# Lecture Notes: Mutations at a Designed Protein Interface

Target, PTS system transporter subunit IIA: MEIKEMLDPNLILTNLEIDTKDQALKKLSQCLSEQGYVSNVEEFIEDIYRREAEGQTGIGNYIAIPHSKSAFVNKIGVAIGINKREIPWESLDDKGAKVIILFSVGDDTEDAKEHLKLLSLFARKLGNDAVVEQLLKAQSVDDVINAFA
Starting binder, a 74-residue minibinder: MIIKLFKKGLKKIKNANPETIIKMVKKYLKEKGRDNEEGLEEVLAFLFAYAISTGKDISKEKIEEFFDFLEEMN

Predicted complex (target, then binder):
């Protein structure tokens, strides 16, 4: 399974001008809701914050991967936001986030296994400095998709 | 590669020793006949994802639990 096959172009937003984590989560969650992935934006975001109380979702290099199991997810999905500037986000390298990759994951056992597989695929790609640089410079949906090819 | 990201991420995780964890993963892979760079990168990616998804420490006890989880996925 390749990340490219999992990407929905309608869930990729570039050139964002967002200032806070709340704004990023709301923008991406609203996008997921509009595309049928999430049934309740506010409750979904609450689940993400509950998960973040257990540990940070910024993985360094200006990348955040917010996620949580949630009863308010209709199907597994990935929304990607490329922001024009760094915003505050608790991260492993004490920097903020500019690339936000938001996972929608249901709360059943099958979704949990699929989520871990998706996270591992993303982690492998995001461990590649060239991929990270491509994402940080991305200005179009195709730029994002090509970074994961 | 993923090893660099894994080591960097563990600097912030309490009581984690990345060199010890990598040795444990290599031992696991050797028992499976997969002690090579591709196998190491794959398992470390899963371990990183596992740690991120739970938001918790990676201790020796947690790594044993993780290996059990990997066996179930196969």
């Amino acid at each position: 399974m390749e990340i490219k096959e999992m990407l929905d172009p309608n869930l990729i937003l570039t050139n964002l001008e967002i200032d806070t984590k709340d704004q990023a989560l709301k923008k991406l969650s609203q996008c997921l809701s509009e595309q049928g992935y999430v049934s309740n934006v506010e409750e979904f975001i609450e689940d993400i914050y509950r998960r973040e109380a257990e540990g940070q979702t910024g993985i360094g290099n200006y990348i955040a991967i917010p996620h949580s199991k949630s009863a308010f997810v209709n199907k597994i999905g990935v929304a990607i936001g490329i922001n024009k500037r760094e915003i505050p986000w608790e991260s492993l390298d004490d920097k903020g986030a500019k690339v936000i990759i938001l996972f929608s994951v249901g709360d059943d056992t099958e979704d949990a296994k699929e989520h871990l597989k998706l996270l591992s695929l993303f982690a492998r790609k995001l461990g590649n400095d060239a991929v990270v640089e491509q994402l940080l410079k991305a200005q179009s949906v195709d730029d994002v998709i090509n970074a994961f090819a | 590669m993923i090893i660099k990201l894994f080591k960097k991420g563990l600097k912030k995780i309490k009581n984690a020793n990345p060199e010890t964890i990598i040795k444990m993963v290599k031992k696991y892979l050797k028992e499976k006949g997969r002690d090579n760079e591709e196998g190491l990168e794959e398992v470390l990616a899963f371990l990183f994802a596992y740690a991120i998804s739970t938001g918790k420490d990676i201790s020796k006890e947690k790594i044993e639990e993780f290996f059990d989880f990997l066996e179930e996925m196969n």

The target belongs to a bacterial system that couples sugar uptake to phosphorylation. Its binding site combines helical residues, including Leu116, Leu119, Ser120, Ala123 and Arg124, with loop residues such as Ile59, His67, Leu92 and Asp94. It therefore offers greasy patches ringed by charges of both signs.

The binder meets this site mainly through helices 1 and 3, with a smaller contribution from helix 4. Every structure and every outcome below was computed by a prediction model; nothing was measured at the bench. Each step mutated the current lead, meaning the best design so far, and a set of mutations was carried forward only if it became the new lead.

## Step 1: Arg34Lys, Phe46Tyr, Ala51Gly, Thr54Gln

Phe46, on helix 3 of the binder, lay against target Leu116, Lys117 and Ser120. Thr54, in a loop, touched target Glu54 lightly, while Arg34 and Ala51 had no steady contact. Per the model, the four mutations together probably do not alter affinity for the target, and the current lead stayed in place. Tyr46 kept all three of Phe46's contacts, plausibly because it is also aromatic. Elsewhere, Lys8 lost its hydrogen bond to target Asn61 and Ile52 its contact with target Ile65.

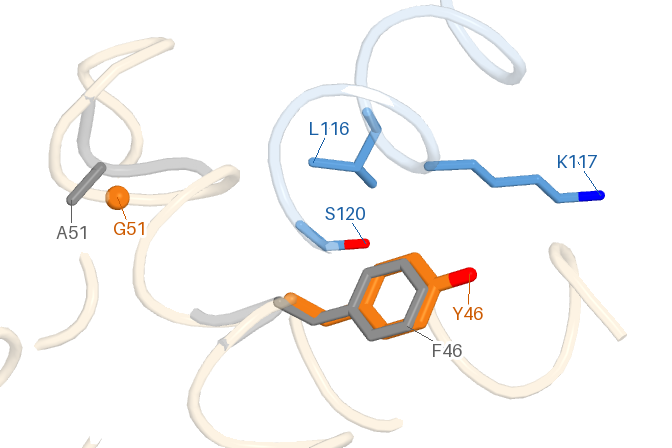
Close-up of Phe46Tyr and Ala51Gly, with the old side chains gray, the new ones orange and target residues Leu116, Lys117 and Ser120 blue. Only one of the repeated predictions is pictured each time, with dashes for its possible hydrogen bonds; the text goes by what most predictions agree on, which may be fewer bonds.

## Step 2: Lys4Arg, Ala45Leu

Lys4, on helix 1, formed a salt bridge with target Asp129. Ala45, on helix 3, sat against target Ser120 and Arg124. The pair likely makes the binder much looser than the current lead, which was kept. The model gave no trustworthy placement for either new side chain. Arginine preserves the positive charge at position 4, so the larger leucine at position 45 is the likelier problem, though the two were not separated.

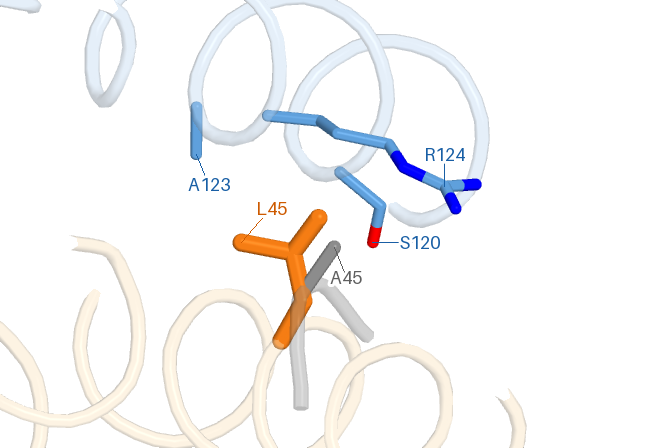
Close-up of Ala45Leu, with target residues Ser120, Ala123 and Arg124.

## Step 3: Lys8Pro, Glu38Lys, Glu41Ser, Met73Lys

Lys8, on helix 1, bonded to target Asn61 and paired its charge with target Asp93. On helix 3, Glu41 formed a salt bridge with target Arg124, which Glu38 touched lightly. Met73, on helix 4, rested on target Lys117. Relative to the current lead, the four mutations are predicted to make the interaction with the target weaker, and they were dropped. The new contacts could not be resolved with confidence. A likely reason is lost charge pairing: Lys38 and Lys73 also bring positive charge toward positive target residues.

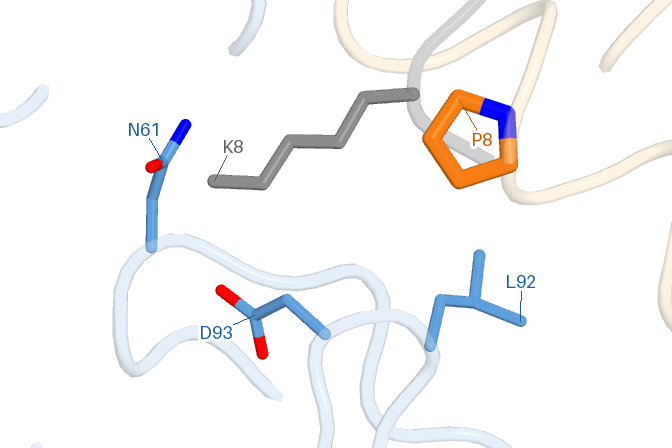
Close-up of Lys8Pro, with target residues Asn61, Leu92 and Asp93.

## Step 4: Ile2Leu, Glu38Tyr, Phe46Leu, Phe48Leu

Ile2, on helix 1, met target Ala123. The other three positions are on helix 3: Glu38 lightly touched target Arg124, Phe46 covered target Leu116, Lys117 and Ser120, and Phe48 reached target Ile59, Leu92 and Ala123. Under this set, predicted affinity for the target goes down sharply, so the current lead was unchanged. No reliable contacts emerged for the new residues. Losing two aromatic rings at once may have contributed.

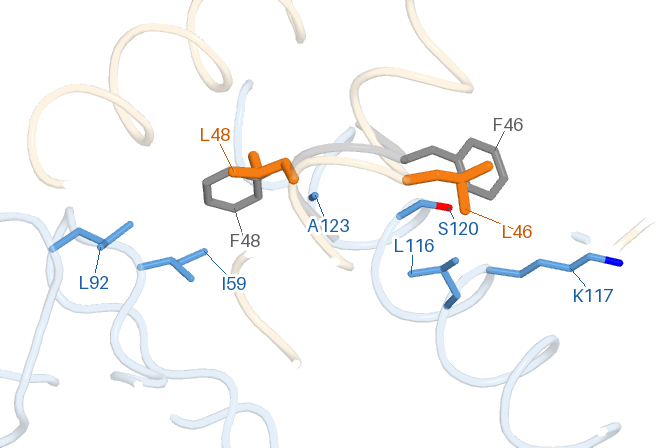
Close-up of Phe46Leu and Phe48Leu, with target residues Ile59, Leu92, Leu116, Lys117, Ser120 and Ala123.

## Step 5: Phe48Leu, Lys56Ile

Phe48 still bridged target Ile59, Leu92 and Ala123, whereas Lys56, in a loop, had no steady contact. Carrying both mutations, the binder is expected to attach to the target less firmly, and neither was kept. The new arrangement was too uncertain to read. Leucine is greasy but has no ring, so it may fill this patch less well; Lys56Ile could also have played a part.

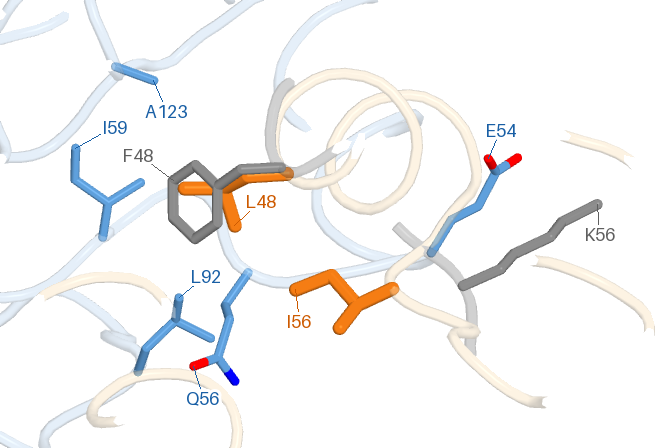
Close-up of Phe48Leu and Lys56Ile, with target residues Glu54, Gln56, Ile59, Leu92 and Ala123.

## Step 6: Ala45Met, Phe48Trp

Both positions are on helix 3. Ala45 sat against target Ser120 and Arg124, and Phe48 against target Ile59, Leu92 and Ala123. The Ala45Met, Phe48Trp variant — drop; predicted to bind the target much worse. The current lead held, and the model could not settle the new side chains. Both replacements are larger than the originals, so crowding is a reasonable inference.

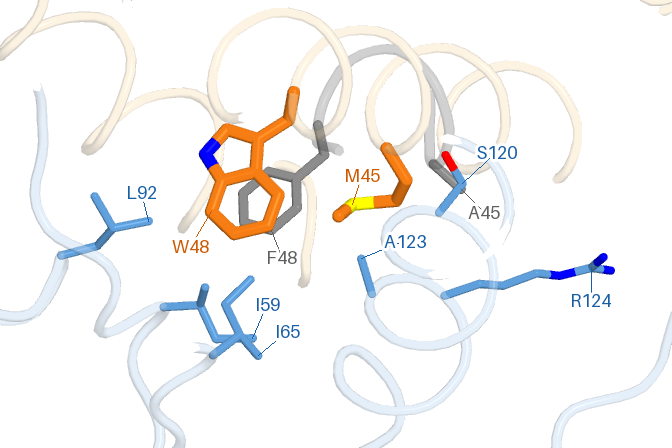
Close-up of Phe48Trp and Ala45Met, with target residues Ile59, Ile65, Leu92, Ser120, Ala123 and Arg124.

## Step 7: Glu41Asp, Ala45Phe, Phe46Val, Tyr50Leu

All four positions are on helix 3. Glu41 paired with target Arg124, Ala45 touched target Ser120 and Arg124, Phe46 covered target Leu116, Lys117 and Ser120, and Tyr50 rested on target Leu116. Per the model, this set probably lowers affinity for the target by a large margin, and it was not carried forward. Its contacts remained unresolved. Phenylalanine is far bulkier than alanine, which may have disturbed the close fit at position 45.

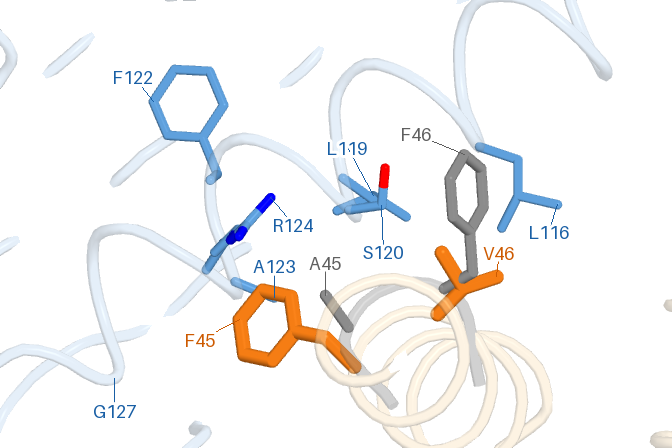
Close-up of Ala45Phe and Phe46Val, the variant laid onto the earlier design's pose, with target residues Leu116, Leu119, Ser120, Phe122, Ala123, Arg124 and Gly127.

## Step 8: Lys8Arg, Gly9Tyr

These neighbors lie on helix 1. Lys8 bonded to target Asn61 and paired with target Asp93, while Gly9 only brushed target Leu92. Together the mutations likely make the binder tighter than the current lead, and both were carried forward. Arg8's side chain now hydrogen-bonded to the backbone of target Ile59 and lay against Leu92, giving up the contacts with Asn61 and Asp93. Tyr9 also covered Leu92, while Phe48 lost its contact there. The likely gain is the tyrosine's greasy, aromatic surface where glycine had no side chain.

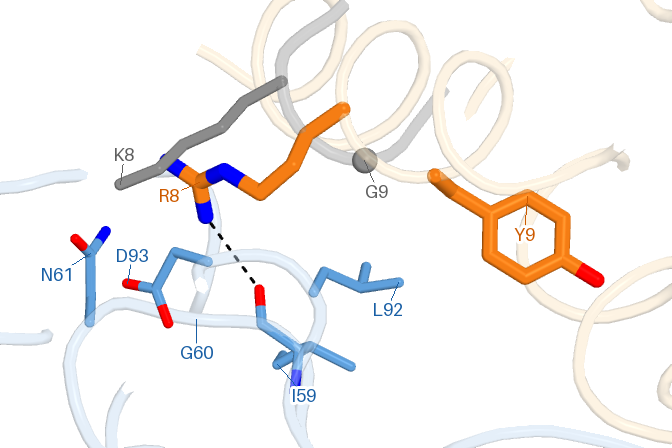
Close-up of Lys8Arg and Gly9Tyr, with target residues Ile59, Gly60, Asn61, Leu92 and Asp93.

## Step 9: Met1Gly, Phe46Tyr, Ser53Ile, Gly55Pro

Met1, at the start of the chain, shared a backbone hydrogen bond with target Gly127. Phe46 covered target Leu116, Lys117 and Ser120. Ser53, late in helix 3, grazed target Arg51 and His67, and Gly55, in the following loop, grazed target Arg51, Glu54 and Gly55. Relative to the current lead, the model makes the interaction with the target stronger, and all four mutations were kept. Ile53 reached target His115, Leu116 and Leu119, and its backbone bonded to Arg51 and His67. Pro55 settled against Arg51 and Glu54, Tyr46 kept Phe46's contacts, and Gly1 held Gly127 only loosely. Isoleucine's greasy surface probably suits the two leucines better than polar serine did.

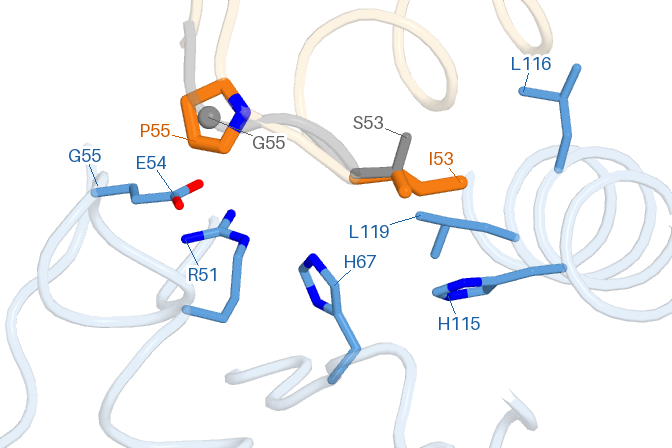
Close-up of Ser53Ile and Gly55Pro, with target residues Arg51, Glu54, Gly55, His67, His115, Leu116 and Leu119.

## Step 10: Tyr9Val, Lys12Val, Glu42Ile, Ala45Leu

On helix 1, Tyr9 covered target Leu92, and Lys12 touched Leu92 while pairing with target Asp94. On helix 3, Glu42 lightly touched target Arg124, and Ala45 met Ser120 and Arg124. Under this set, affinity for the target is predicted to go down steeply, so the current lead remained. Val9 had no steady contact. Val12 kept Leu92 but, being uncharged, could not pair with Asp94. Leu45 exchanged Ser120 for Ala123. Arg8 also lost its contacts with target Gly60 and Leu92, so the damage spread beyond the mutated positions.

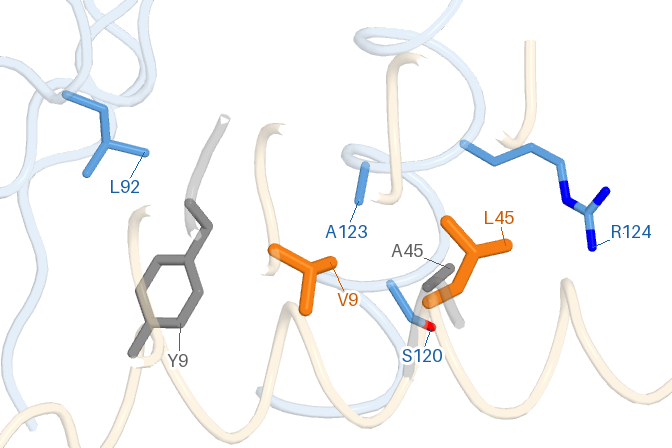
Close-up of Ala45Leu and Tyr9Val, with target residues Leu92, Ser120, Ala123 and Arg124.

## Step 11: Gly1His, Leu5Trp, Tyr9Ile, Tyr50Pro

Gly1 loosely touched target Gly127. Leu5, on helix 1, nestled among target Ile59, Ala123 and Gly127, and Tyr9 covered target Leu92. Tyr50, on helix 3, only grazed target Leu116. Carrying these mutations, the binder is predicted to attach to the target far less firmly; none was retained. No dependable contacts could be assigned. Proline fits poorly inside a helix, so Tyr50Pro may have disturbed helix 3, though the other changes are equally open to suspicion.

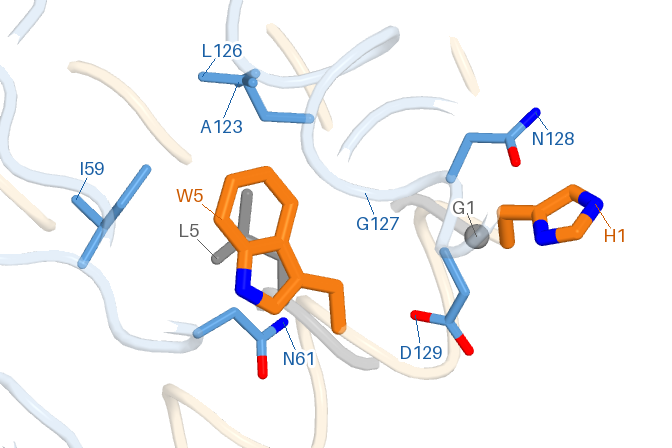
Close-up of Leu5Trp and Gly1His, with target residues Ile59, Asn61, Ala123, Leu126, Gly127, Asn128 and Asp129.

## Step 12: Ile2Glu, Glu41Leu, Glu42Ser, Ala49Asn

Ile2 met target Ala123. On helix 3, Glu41 paired with target Arg124, Glu42 touched it lightly, and Ala49 sat against target Leu119 and Ser120. The four-mutation variant — drop; it binds the target much worse in the prediction. The current lead stood, and the new side chains had no reliable positions. The set puts a charge where a greasy residue had been and removes one facing Arg124, a plausible double cost.

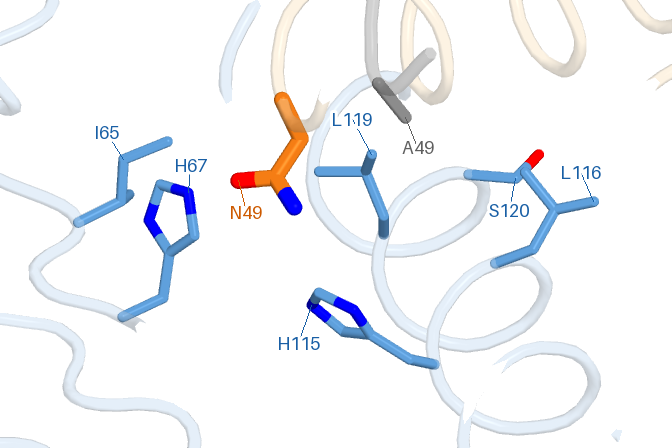
Close-up of Ala49Asn, with target residues Ile65, His67, His115, Leu116, Leu119 and Ser120.

## Step 13: Lys4Arg, Tyr50Trp, Ile52Met, Ile58Leu

Lys4 held its salt bridge with target Asp129, and Tyr50 grazed target Leu116. The backbone of Ile52, on helix 3, bonded to target Arg51 and His67, while its side chain lay against target Ile65. Ile58, in a loop, had no steady contact. Per the model, this set probably boosts affinity for the target, and it became the current lead. Arg4 kept the salt bridge, and Met52 kept its predecessor's contacts and added His67. Trp50 still only grazed Leu116, Leu58 touched nothing steadily, and Ile53 lost its backbone bonds. These modest changes do not clearly explain the gain.

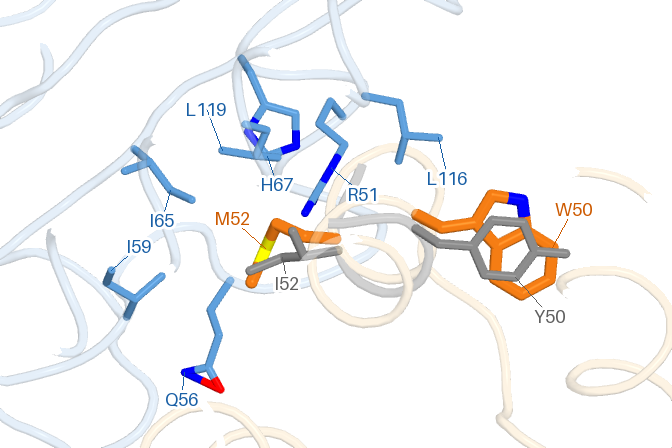
Close-up of Ile52Met and Tyr50Trp, with target residues Arg51, Gln56, Ile59, Ile65, His67, Leu116 and Leu119.

## Step 14: Gly1Thr, Arg4Tyr, Tyr46Met, Ala49Ile

Gly1 now shared a backbone hydrogen bond with target Gly127, and Arg4 paired with target Asp129. Tyr46 covered target Leu116, Lys117 and Ser120, and Ala49 met Leu119 and Ser120. This set likely makes the binder far looser than the current lead, and it was set aside. Uncharged Tyr4 lost the Asp129 pairing, Met46 kept only Ser120, and Ile49 exchanged Ser120 for Ala123. Thr1 merely grazed Gly127 and Asp129. New polar contacts from Arg8, Lys12 and Glu42 evidently did not compensate in the model.

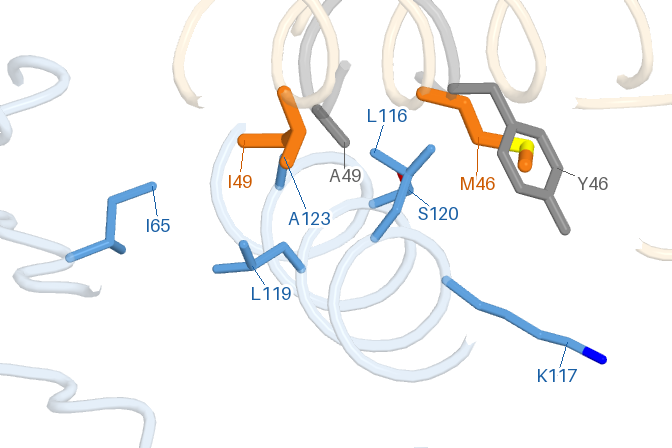
Close-up of Ala49Ile and Tyr46Met, with target residues Ile65, Leu116, Lys117, Leu119, Ser120 and Ala123.

## Step 15: Tyr9Arg, Tyr46Phe, Phe48Val, Ile53Leu

Tyr9 covered target Leu92, Tyr46 met Leu116, Lys117 and Ser120, Phe48 rested on Ala123, and Ile53 touched His115, Leu116 and Leu119. Relative to the current lead, these mutations are predicted to make the interaction with the target much weaker, and they were rejected. Phe46 and Leu53 reproduced the earlier contacts. Arg9 still reached Leu92 but came near target Arg51, where like charges should repel, and the smaller Val48 only grazed Ala123. Those two changes are the more likely culprits.

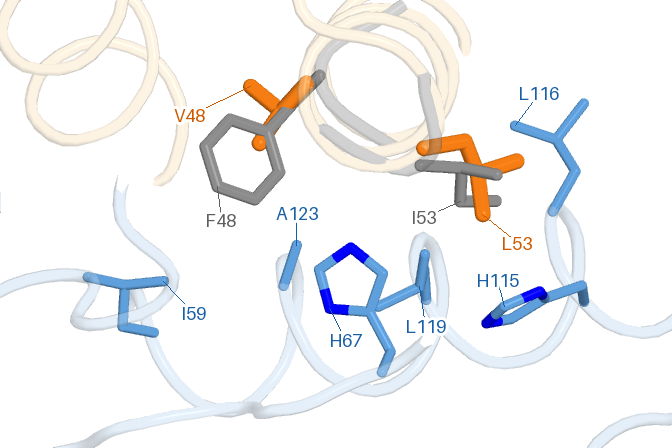
Close-up of Ile53Leu and Phe48Val, with target residues Ile59, His67, His115, Leu116, Leu119 and Ala123.

## Step 16: Arg8Glu, Lys12Arg, Ala49Leu, Pro55Ile

Arg8's side chain bonded to the backbone of target Ile59 and lay against Gly60 and Leu92. Lys12 touched Leu92 and paired with target Asp94. Ala49 met Leu119 and Ser120, and Pro55 met Arg51 and Glu54. Under this set, predicted affinity for the target drops heavily, and the current lead was retained. The model offered no firm picture of the new contacts. Glu8 reverses a positive charge close to acidic target residues, so repulsion is one probable cost.

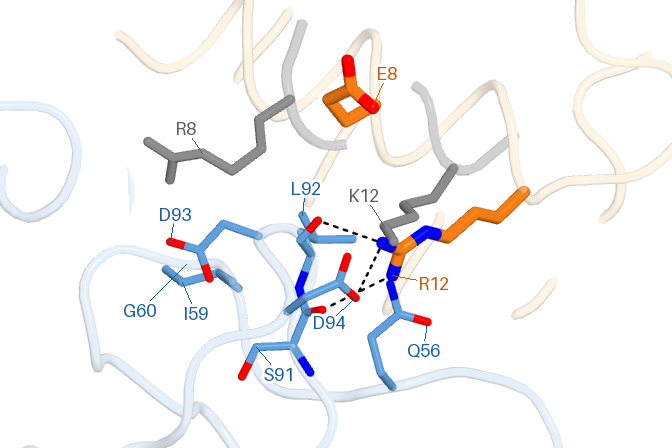
Close-up of Lys12Arg and Arg8Glu, with target residues Gln56, Ile59, Gly60, Ser91, Leu92, Asp93 and Asp94.

## Step 17: Ile2Asp, Leu5Phe, Ala45Lys, Ala49Trp

Ile2 met target Ala123, and Leu5 met Ile59 and Ala123. Ala45 sat against Ser120 and Arg124, and Ala49 against Leu119 and Ser120. Carrying this set, the binder is predicted to attach to the target much less firmly, so it was not adopted. Its interface could not be modelled with confidence. Lys45 would bring positive charge toward Arg124, and Trp49 is much larger than alanine; either could hurt.

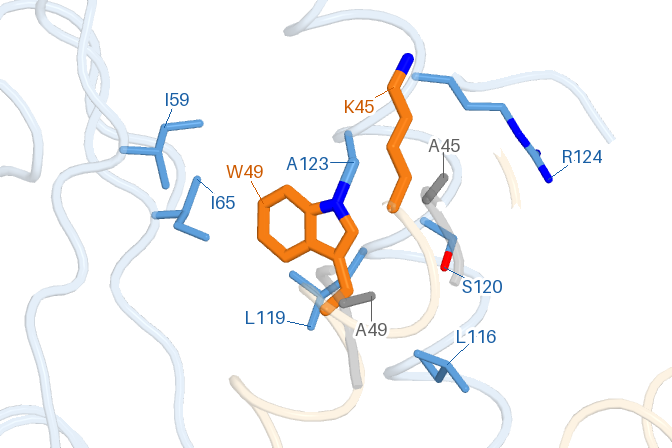
Close-up of Ala49Trp and Ala45Lys, with target residues Ile59, Ile65, Leu116, Leu119, Ser120, Ala123 and Arg124.

## The final design

The best design overall is the one from step 13, combining the mutations kept in steps 8, 9 and 13. It is predicted to bind far better than the starting binder, with a confidently modelled interface.

Final binder: GIIRLFKRYLKKIKNANPETIIKMVKKYLKEKGRDNEEGLEEVLAYLFAWAMITPKDLSKEKIEEFFDFLEEMN

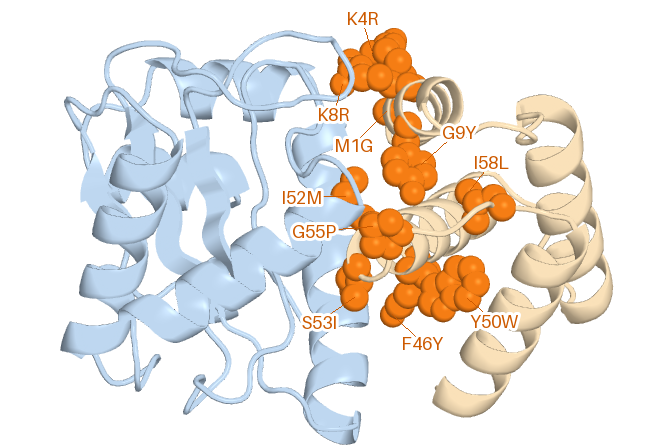
The whole final complex, target pale blue and binder pale orange, with side chains that differ from the start shown as orange spheres.

## What this target wants from a binder

The predictions favor positive side chains along helix 1. Position 4 pairs with target Asp129 as lysine or arginine, and Lys12 pairs with Asp94. Arg8 works through the Ile59 backbone and Leu92. Proline or glutamate at position 8 appeared only in losing sets. Tyr9 is favored over Leu92; valine, isoleucine and arginine there all came with losses. Ile2 and Leu5 supply greasy contacts near Ala123, and no replacement tried at either position was kept.

On helix 3, small residues are favored at positions 45 and 49. Every substitute was larger and belonged to a losing set, although none was tested alone. Position 46 accepts phenylalanine or tyrosine, while leucine, valine and methionine fared poorly in company. Phe48 is best left alone: leucine, valine and even tryptophan accompanied losses. Glu38 and Glu41 suit target Arg124, so avoid placing positive charge there.

Near the end of helix 3, Met52 and Ile53 offer greasy contact with Ile65, Leu116 and Leu119, and Pro55 rests against Arg51 and Glu54. On helix 4, Phe69 and Met73 add contacts around Leu116. Because most mutations arrived in groups, treat these as well-supported guesses, and test single changes before relying on any one of them.